Interviewer: What is the target, and where does the binder sit?

Designer: It is IspD, the 2-C-methyl-D-erythritol 4-phosphate cytidylyltransferase of Wigglesworthia glossinidia brevipalpis. An antibody Fv covers its N-terminal segment, nearby loops and parts of the adjoining helices. All structures and binding changes here are predictions, not measurements.

Interviewer: We number sequentially along each chain. The target is: MINHPEIIVIFPAAGIGKRMGYKYPKQYIKIKNKTILEHSISLFIDKIYVKKILIAINKKDYWFNKLSILKNKKINIVIGGKSRTESVISALKFVSKVDWVLVHDAVRPCLHKNDLNKLLKVINISPFGAILAAPIYDTVKKSYGNFISHTIKRNKLWRALTPQLFNLKILINCLKIITSKGEIITDESSALEKCGYKLNLVHGRSDNIKITYPEDLNFANFFINNIKE

The starting antibody is: VH: QVQLVQSGAEVKKPGSSVKVSCKASGGTFSDYAMHWVRQAPGQGLEWIGQIIPLFGIALYNQKFKDKATITADESTNTAYMELSSLRSEDTAVYYCARNSYRGDMYLFDYWGQGTLVTVSS VL: DIQMTQSPSTLSASVGDRVTITCSASSSISNMHWYQQKPGKAPKLLIYAASSLESGVPARFSGSGSGTEFTLTISSLQPDDFATYYCQQHNSYPYTFGQGTKVEVK

Structure prediction before any mutation:
Amino acid sequence: MINHPEIIVIFPAAGIGKRMGYKYPKQYIKIKNKTILEHSISLFIDKIYVKKILIAINKKDYWFNKLSILKNKKINIVIGGKSRTESVISALKFVSKVDWVLVHDAVRPCLHKNDLNKLLKVINISPFGAILAAPIYDTVKKSYGNFISHTIKRNKLWRALTPQLFNLKILINCLKIITSKGEIITDESSALEKCGYKLNLVHGRSDNIKITYPEDLNFANFFINNIKE
Amino acid sequence: QVQLVQSGAEVKKPGSSVKVSCKASGGTFSDYAMHWVRQAPGQGLEWIGQIIPLFGIALYNQKFKDKATITADESTNTAYMELSSLRSEDTAVYYCARNSYRGDMYLFDYWGQGTLVTVSS
Amino acid sequence: DIQMTQSPSTLSASVGDRVTITCSASSSISNMHWYQQKPGKAPKLLIYAASSLESGVPARFSGSGSGTEFTLTISSLQPDDFATYYCQQHNSYPYTFGQGTKVEVK
């Protein structure tokens, strides 16, 4: 009997969120009576093709246990590491019996269903994976200290977003290779790039923001109201 | 609130085929499973199969794998079921139903009105 | 395949009667639901997860049971309750329904 694809979703959520200036991790700030983390997860919960959701939390996380979402059978907790990459690797140790993995930021609560669906259609055309990305509209400057070094040509440049979709076995192997060489990566897709795999670029919406600074909370509140339809 | 509207009743001759439609509104179409269930006259309910429109892959009850073909058109939010090589035993009401997730379980809370397919000579 | 067996197949009852319908699964399940169907109409969800009442369903309906044995109860039958009732498992493919229990006027 041929089944639909089954997917595991990983949320690296072990960060403390120092840039926001709050006493507690920013993923636990509430918008519309739900934490940012809960908003970021909610789109995936009811999808029949989502087998499991793995959330990598800090070993000293005192806030996650208070969330009612813990009662959901799809939610599983792992202890993350000191970096995003270590947290993803920790979660991958508990992943089996699926071909595909999504990695999504715990602080991107504004993802549209249509963007997720566009990303997932890549399963039909690529053995490797894809990322959501949005065009860069502003002029990009490279700095040297506090001075402008030069302008970087922005055509063909994109902001990397999440979710990012990966072939499971390829992701595990690439992360193993990169970490054994001591190479520094900024996201999981760069591990596949460094291993020579071609990832698809899927045009996503610019309002799929990562909550980084306090002003982003107002944008997220607005976007959640207007784009969850 | 999701609504499912099916195509109208059909009268068909043995050996022909029929394609029943189920148009969804009031919610997302592509990422939820659309199911087909039949009910022969005076009989109970039988699950035929499902499709997740996003992936375009149908899963069938073994009993119906050679009888039914399930497809979906994301541009029109419409699922289809085609029945081939019709016989009188295929006379039934055919329902579409959408699964929903409640209490950590999937269930059928949205149903189409049903399409009567009558196969007679 | 998981078989769902309902008892009785037909039940004659009067308004005000307590009605009990049983459903047996051929193996242990947790994802089990009850549906009501009136003539010429689509099935309607009544109870999900064996015991949880669907929104808009009158409180006279209740469900119980676990494992392989499940029960639907109507505490005081009303005229609107004469219908056919189906149990259904959503545990594993293929999804299966009980054969139905017709509740009819005595």
């Amino acid at each position: 009997m041929i089944n639909h694809p089954e997917i595991i979703v990983i949320f690296p959520a072990a960060g403390i969120g120092k840039r926001m200036g709050y006493k507690y991790p920013k993923q636990y700030i509430k918008i519309k009576n739900k934490t940012i983390l809960e908003h970021s997860i909610s789109l995936f919960i009811d999808k029949i093709y989502v087998k499991k959701i793995l959330i990598a939390i800090n070993k000293k996380d005192y806030w996650f246990n208070k969330l009612s979402i813990l009662k959901n059978k799809k939610i599983n907790i792992v202890i993350g590491g000191k970096s995003r990459t270590e947290s993803v690797i920790s979660a991958l140790k508990f992943v089996s019996k699926v071909d595909w993995v999504l990695v999504h930021d715990a602080v991107r609560p504004c993802l549209h269903k249509n963007d997720l669906n566009k990303l997932l259609k890549v399963i039909n055309i690529s053995p490797f994976g894809a990322i959501l990305a949005a065009p860069i509209y502003d002029t990009v400057k490279k700095s040297y200290g506090n001075f402008i070094s030069h302008t970087i040509k922005r055509n063909k440049l994109w902001r990397a977003l999440t979710p990012q979709l990966f072939n499971l076995k390829i992701l595990i192997n690439c992360l193993k290779i990169i970490t054994s060489k001591g190479e520094i990566i900024t996201d999981e897709s760069s591990a596949l790039e460094k291993c020579g795999y071609k990832l698809n670029l899927v045009h996503g919406r610019s309002d799929n923001i990562k909550i980084t600074y306090p002003e982003d909370l107002n944008f997220a509140n607005f976007f959640i109201n207007n784009i969850k339809e | 609130q999701v609504q499912l509207v099916q195509s109208g009743a059909e009268v068909k001759k043995p050996g022909s085929s029929v394609k029943v439609s189920c148009k969804a509104s009031g919610g997302t179409f592509s990422d939820y499973a659309m199911h087909w269930v039949r009910q022969a006259p005076g009989q109970g309910l039988e699950w035929i199969g499902q499709i997740i429109p996003l992936f375009g892959i149908a899963l069938y009850n073994q009993k119906f794998k050679d009888k039914a073909t399930i497809t979906a058109d994301e541009s029109t939010n419409t699922a289809y079921m085609e029945l081939s090589s019709l016989r009188s035993e295929d006379t039934a009401v055919y329902y579409c139903a959408r699964n929903s997730y409640r209490g950590d379980m999937y269930l059928f809370d949205y149903w189409g009105q049903g399409t009567l397919v009558t196969v007679s000579s | 395949d998981i078989q769902m067996t309902q008892s009785p197949s037909t039940l004659s009852a009067s308004v005000g009667d307590r009605v009990t319908i049983t459903c047996s699964a051929s193996s242990s399940i947790s994802n089990m639901h009850w549906y009501q169907q009136k003539p010429g109409k689509a099935p309607k969800l009544l109870i999900y997860a064996a015991s949880s009442l669907e929104s808009g369903v009158p409180a006279r309906f209740s469900g119980s049971g676990s494992g392989t044995e499940f029960t639907l109860t109507i505490s005081s039958l009303q005229p609107d309750d004469f219908a056919t009732y189906y149990c259904q498992q959503h545990n594993s493919y293929p999804y299966t329904f009980g054969q139905g229990t017709k509740v009819e006027v005595k």

What happens with methionine in place of VH Phe55 and tyrosine in place of VH Asn99?

Designer: That variant ranks far lower than the start, which remains the current lead. Phe55, in CDR-H2, rests against target Pro5, Tyr49 and Leu120, while Asn99, in CDR-H3, only grazes target Ile48. The variant has no reliable modelled placement, and neither swap can be blamed alone.

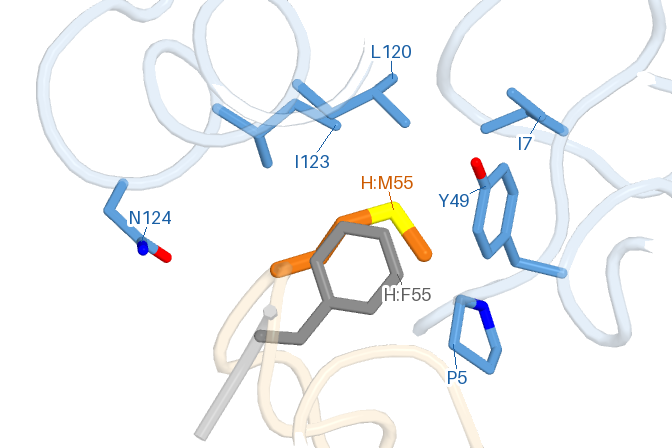
Methionine (orange) in place of VH Phe55 (gray), with target residues in blue, including Pro5, Tyr49 and Leu120. Each close-up shows one of several predicted models, with close polar atoms joined by dashes; the discussion ignores those that don't recur across predictions.

Interviewer: And glutamate in place of both VH Leu59 and VH Asn99?

Designer: The pair ranks higher and becomes the current lead. In CDR-H2, Leu59 lies against target Met1 and Ile2, whereas Glu59 finds no consistent partner here. Glu99 sits more fully against target Ile48, and VH Tyr32 loses contact with target Asp46. Added negative charge may suit this lysine-rich site, but the credit cannot be divided.

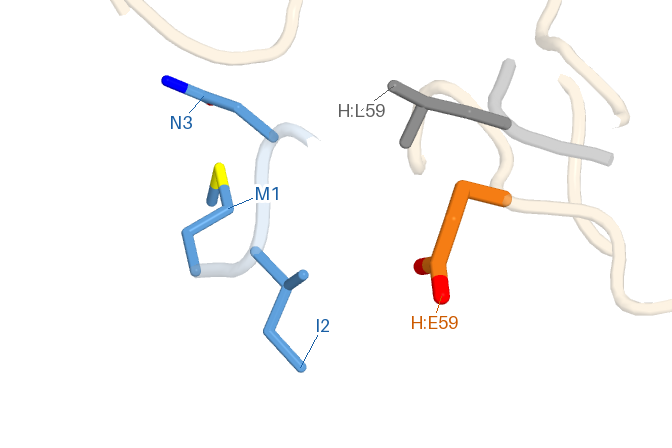
Glutamate in place of VH Leu59, with target Met1, Ile2 and Asn3.

Interviewer: What about isoleucine in place of VH Leu54, with leucine in place of VH Glu59?

Designer: It ranks far lower, so neither swap stays. Leu54, in CDR-H2, nestles among target Tyr49, Asn117, Leu120 and Lys121. Isoleucine branches closer to the backbone and might fit poorly, but the second swap and an uncertain complex leave that open.

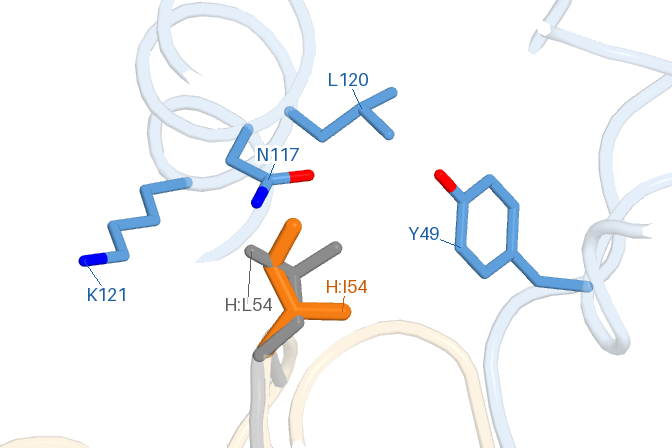
Isoleucine in place of VH Leu54, with target Tyr49, Asn117, Leu120 and Lys121.

Interviewer: How does glutamine in place of VH Met105 fare?

Designer: The ranking is about level, and methionine stays. Neither side chain engages the target consistently from this CDR-H3 position. Hydrogen bonds appear elsewhere, including VH Gln50 to target His4 and VH Glu59 to target Asn3, without a predicted benefit.

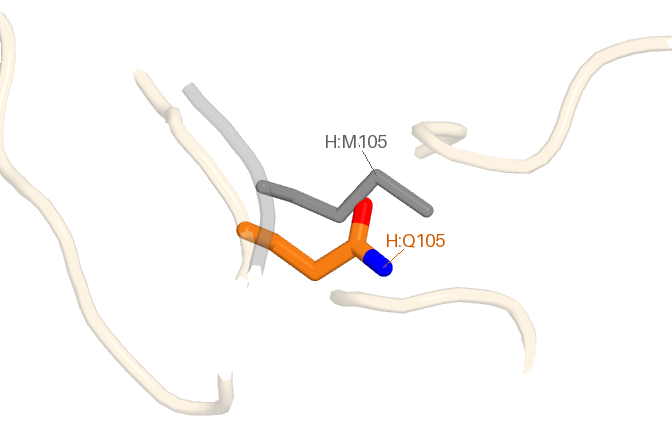
Glutamine in place of VH Met105, with no target residue near enough to draw.

Interviewer: And phenylalanine in place of VH Leu54, with leucine in place of VH Glu59?

Designer: This ranks far lower than the current lead and is dropped. A rigid ring could crowd the space leucine fills beside target Tyr49 and Leu120. There is no dependable binding geometry to check that against, and position 59 may contribute.

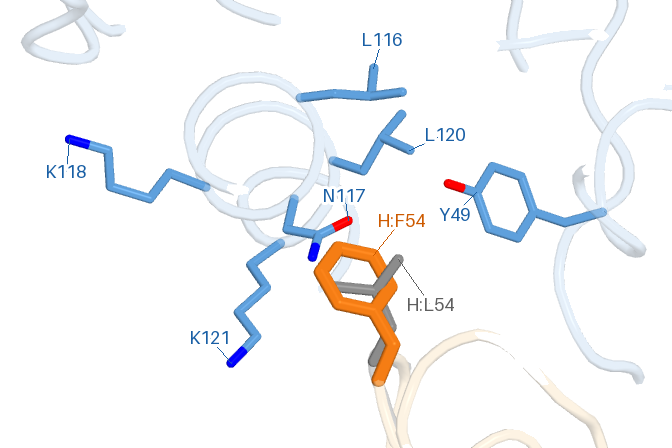
Phenylalanine in place of VH Leu54, with target residues including Tyr49, Asn117 and Leu120.

Interviewer: What of leucine in place of VH Glu59, with isoleucine in place of VH Glu99?

Designer: Both glutamates stay, because this ranks far lower. Glu99 leans on target Ile48, so a hydrophobic replacement sounds reasonable, yet no convincing complex emerges. Every variant restoring Leu59 so far falls sharply, which casts suspicion on that swap without isolating it.

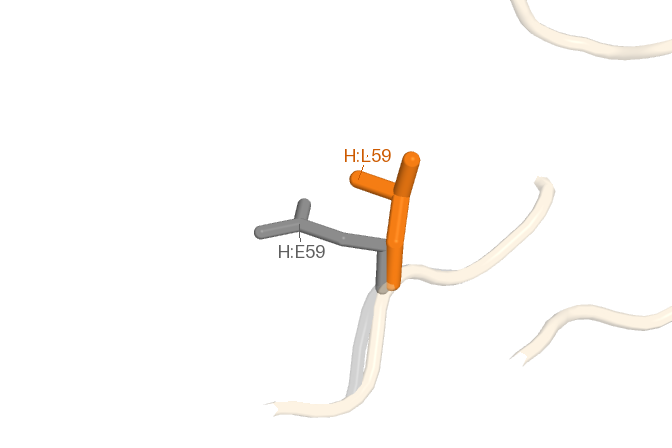
Leucine in place of VH Glu59, with the old binder overlaid on the new pose and no target residue near enough to draw.

Interviewer: What does glutamate in place of VH Met105 do?

Designer: It ranks higher and joins the current lead. Where methionine has no lasting contact, glutamate forms a salt bridge with target Lys73. VH Tyr32 also regains target Asp46. Since the similarly sized but neutral glutamine makes no real difference, charge is the likely reason.

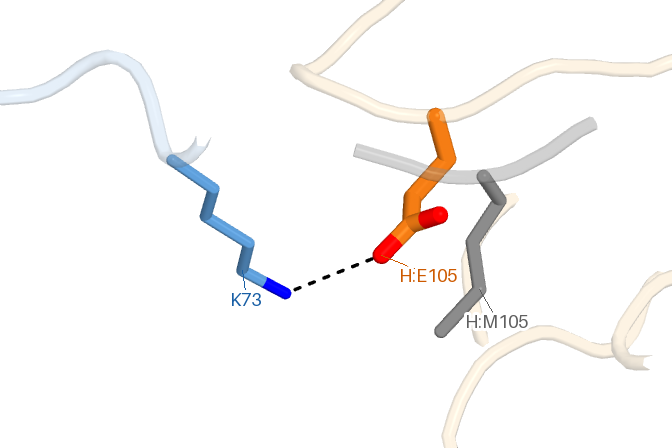
Glutamate in place of VH Met105, with target Lys73.

Interviewer: And arginine in place of VH Tyr32?

Designer: Arginine ranks far lower, so tyrosine remains. Tyr32, in CDR-H1, touches and hydrogen-bonds to target Asp46. Arginine makes salt bridges with target Asp46 and Glu229, while VH Glu59 loses target His4 and VL Tyr93 gains target Met1. Those contacts do not explain so large a fall. Positive charge near the target's lysines may be costly.

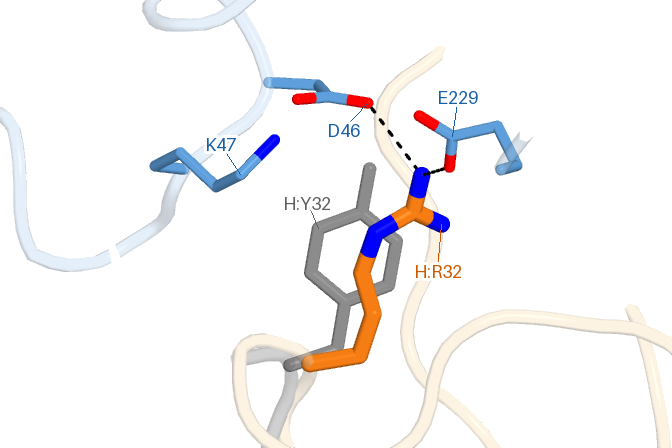
Arginine in place of VH Tyr32, with target Asp46, Lys47 and Glu229.

Interviewer: How about glutamine in place of VH Asp104?

Designer: It roughly ties, leaving the current lead unchanged. Asp104, in CDR-H3, lies against target Asn72 and Lys73, hydrogen-bonding to the former and to the backbone of the latter. Glutamine still touches Asn72 and bonds to the target backbone at Lys71 and Lys73. That suggests a negative charge is dispensable here.

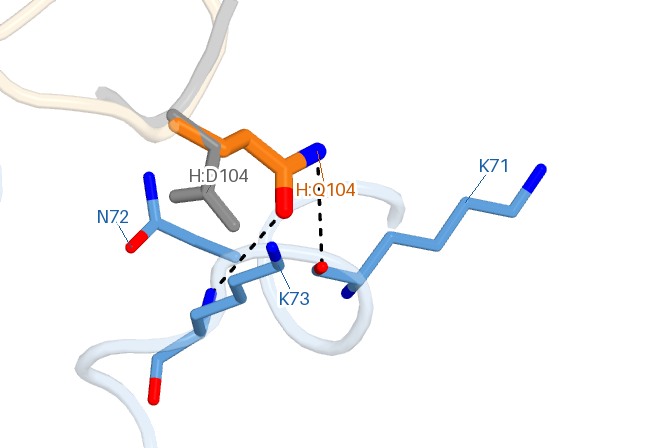
Glutamine in place of VH Asp104, with target Lys71, Asn72 and Lys73.

Interviewer: And alanine in place of VH Asp104?

Designer: That one ranks lower and is set aside. Alanine touches target Lys73, but its methyl group cannot make aspartate's hydrogen bonds. Their loss plausibly outweighs the contacts VH Phe55 gains with target Ile7 and Ile123, though some CDR-H1 contacts disappear too.

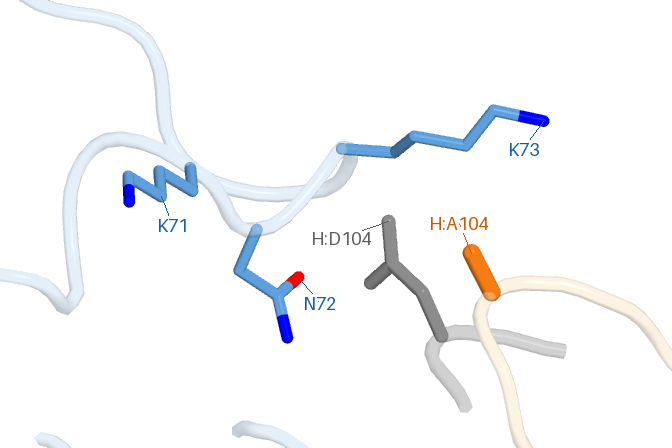
Alanine in place of VH Asp104, with target Lys71, Asn72 and Lys73.

Interviewer: And serine in place of VH Asp104?

Designer: Serine ranks higher and is carried forward. It gives up target Asn72 but still touches target Lys73 and hydrogen-bonds to its backbone. Aspartate, glutamine and serine share that bond and alanine lacks it, so it probably matters. Serine's advantage is less clear, although a compact polar group may fit this loop more easily.

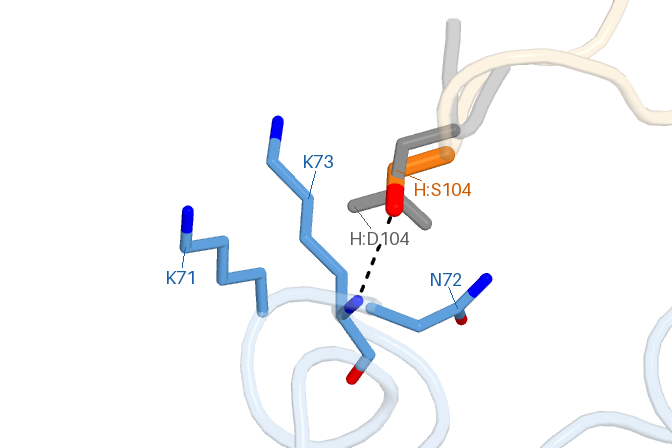
Serine in place of VH Asp104, with target Lys71, Asn72 and Lys73.

Interviewer: What happens with valine in place of VH Tyr106?

Designer: The variant ranks far lower, and tyrosine is kept. From CDR-H3, Tyr106 presses against target Ile48 and hydrogen-bonds to its backbone. Valine has neither the reach nor the hydroxyl, a likely explanation, though its own placement is too uncertain to read.

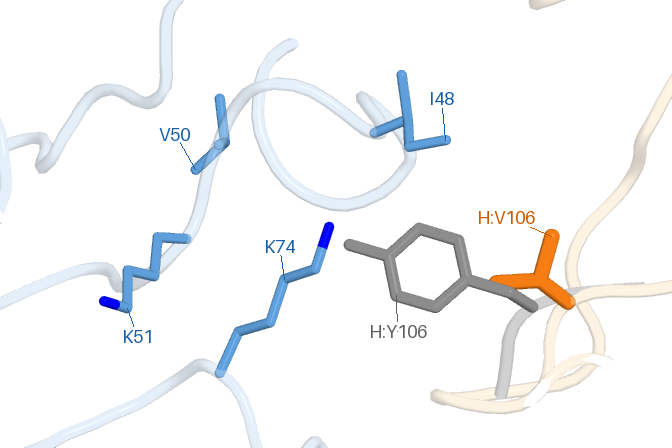
Valine in place of VH Tyr106, with target Ile48, Val50, Lys51 and Lys74.

Interviewer: What about valine in place of VH Ala33, with asparagine in place of VH Ile57?

Designer: Together they rank far lower, and neither is retained. In CDR-H1, Ala33 just brushes target Ile48, while valine contacts both it and target His4. In CDR-H2, Ile57 lies along target Asn3 and His4, whereas asparagine meets target Pro5. VH Ile52 loses target Ile48, and VH Glu59 loses contacts it makes in the current lead with target Ile2 and the Asn3 backbone. The fit around the target's N-terminus seems disturbed, by either swap or both.

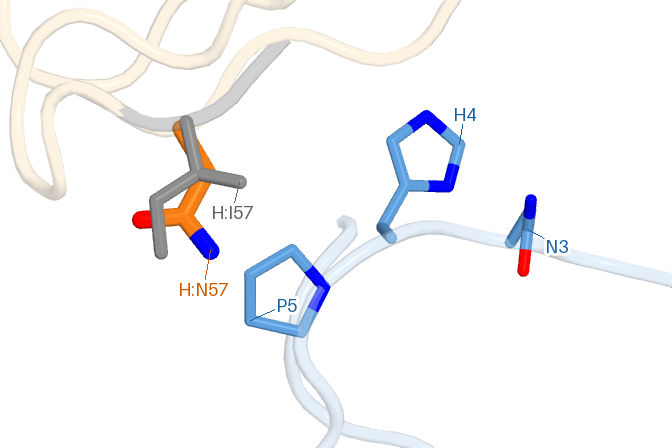
Asparagine in place of VH Ile57, with target Asn3, His4 and Pro5.

Interviewer: And tryptophan in place of VH Glu105?

Designer: It ranks far lower, so glutamate stays. The ring lies against target Lys73 but cannot form the salt bridge. Taken with methionine and glutamine, this suggests the position rewards negative charge over bulk.

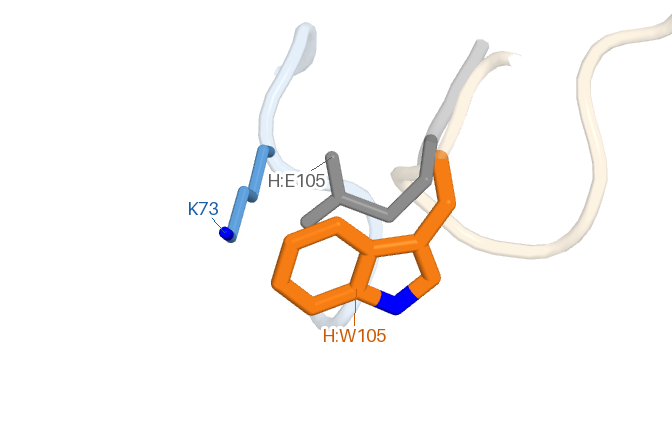
Tryptophan in place of VH Glu105, with target Lys73.

Interviewer: Which design ranks highest overall?

Designer: The one with glutamate in place of VH Leu59, Asn99 and Met105, and serine in place of VH Asp104. It ranks far higher than the start, and its interface is confidently predicted. Its sequence is: VH: QVQLVQSGAEVKKPGSSVKVSCKASGGTFSDYAMHWVRQAPGQGLEWIGQIIPLFGIAEYNQKFKDKATITADESTNTAYMELSSLRSEDTAVYYCARESYRGSEYLFDYWGQGTLVTVSS VL: DIQMTQSPSTLSASVGDRVTITCSASSSISNMHWYQQKPGKAPKLLIYAASSLESGVPARFSGSGSGTEFTLTISSLQPDDFATYYCQQHNSYPYTFGQGTKVEVK

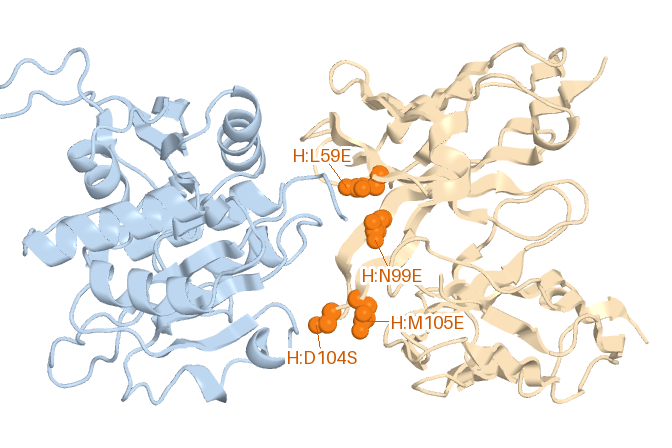
The final complex, with the target pale blue, the binder pale orange and side chains that differ from the start as orange spheres.

Interviewer: So what does this target want from a binder?

Designer: The predictions favor an interface carried mostly by VH. Its hydrophobic Ile52, Leu54, Phe55 and Ile57 cover the target around His4, Pro5, Tyr49 and Leu120, while VH Tyr106 offers target Ile48 a ring and a hydrogen bond. VH Asp31, Glu74 and Glu105 pair with target Lys47, Lys121 and Lys73 respectively, though only position 105 is tested. A small hydrogen-bonding side chain does best at VH 104, and glutamates at VH 59 and 99 are supported as a pair.

In VH, the predictions argue against arginine at 32, alanine at 104, tryptophan at 105 and valine at 106. They also suggest leaving the hydrophobic CDR-H2 patch intact, although that evidence comes entirely from paired swaps.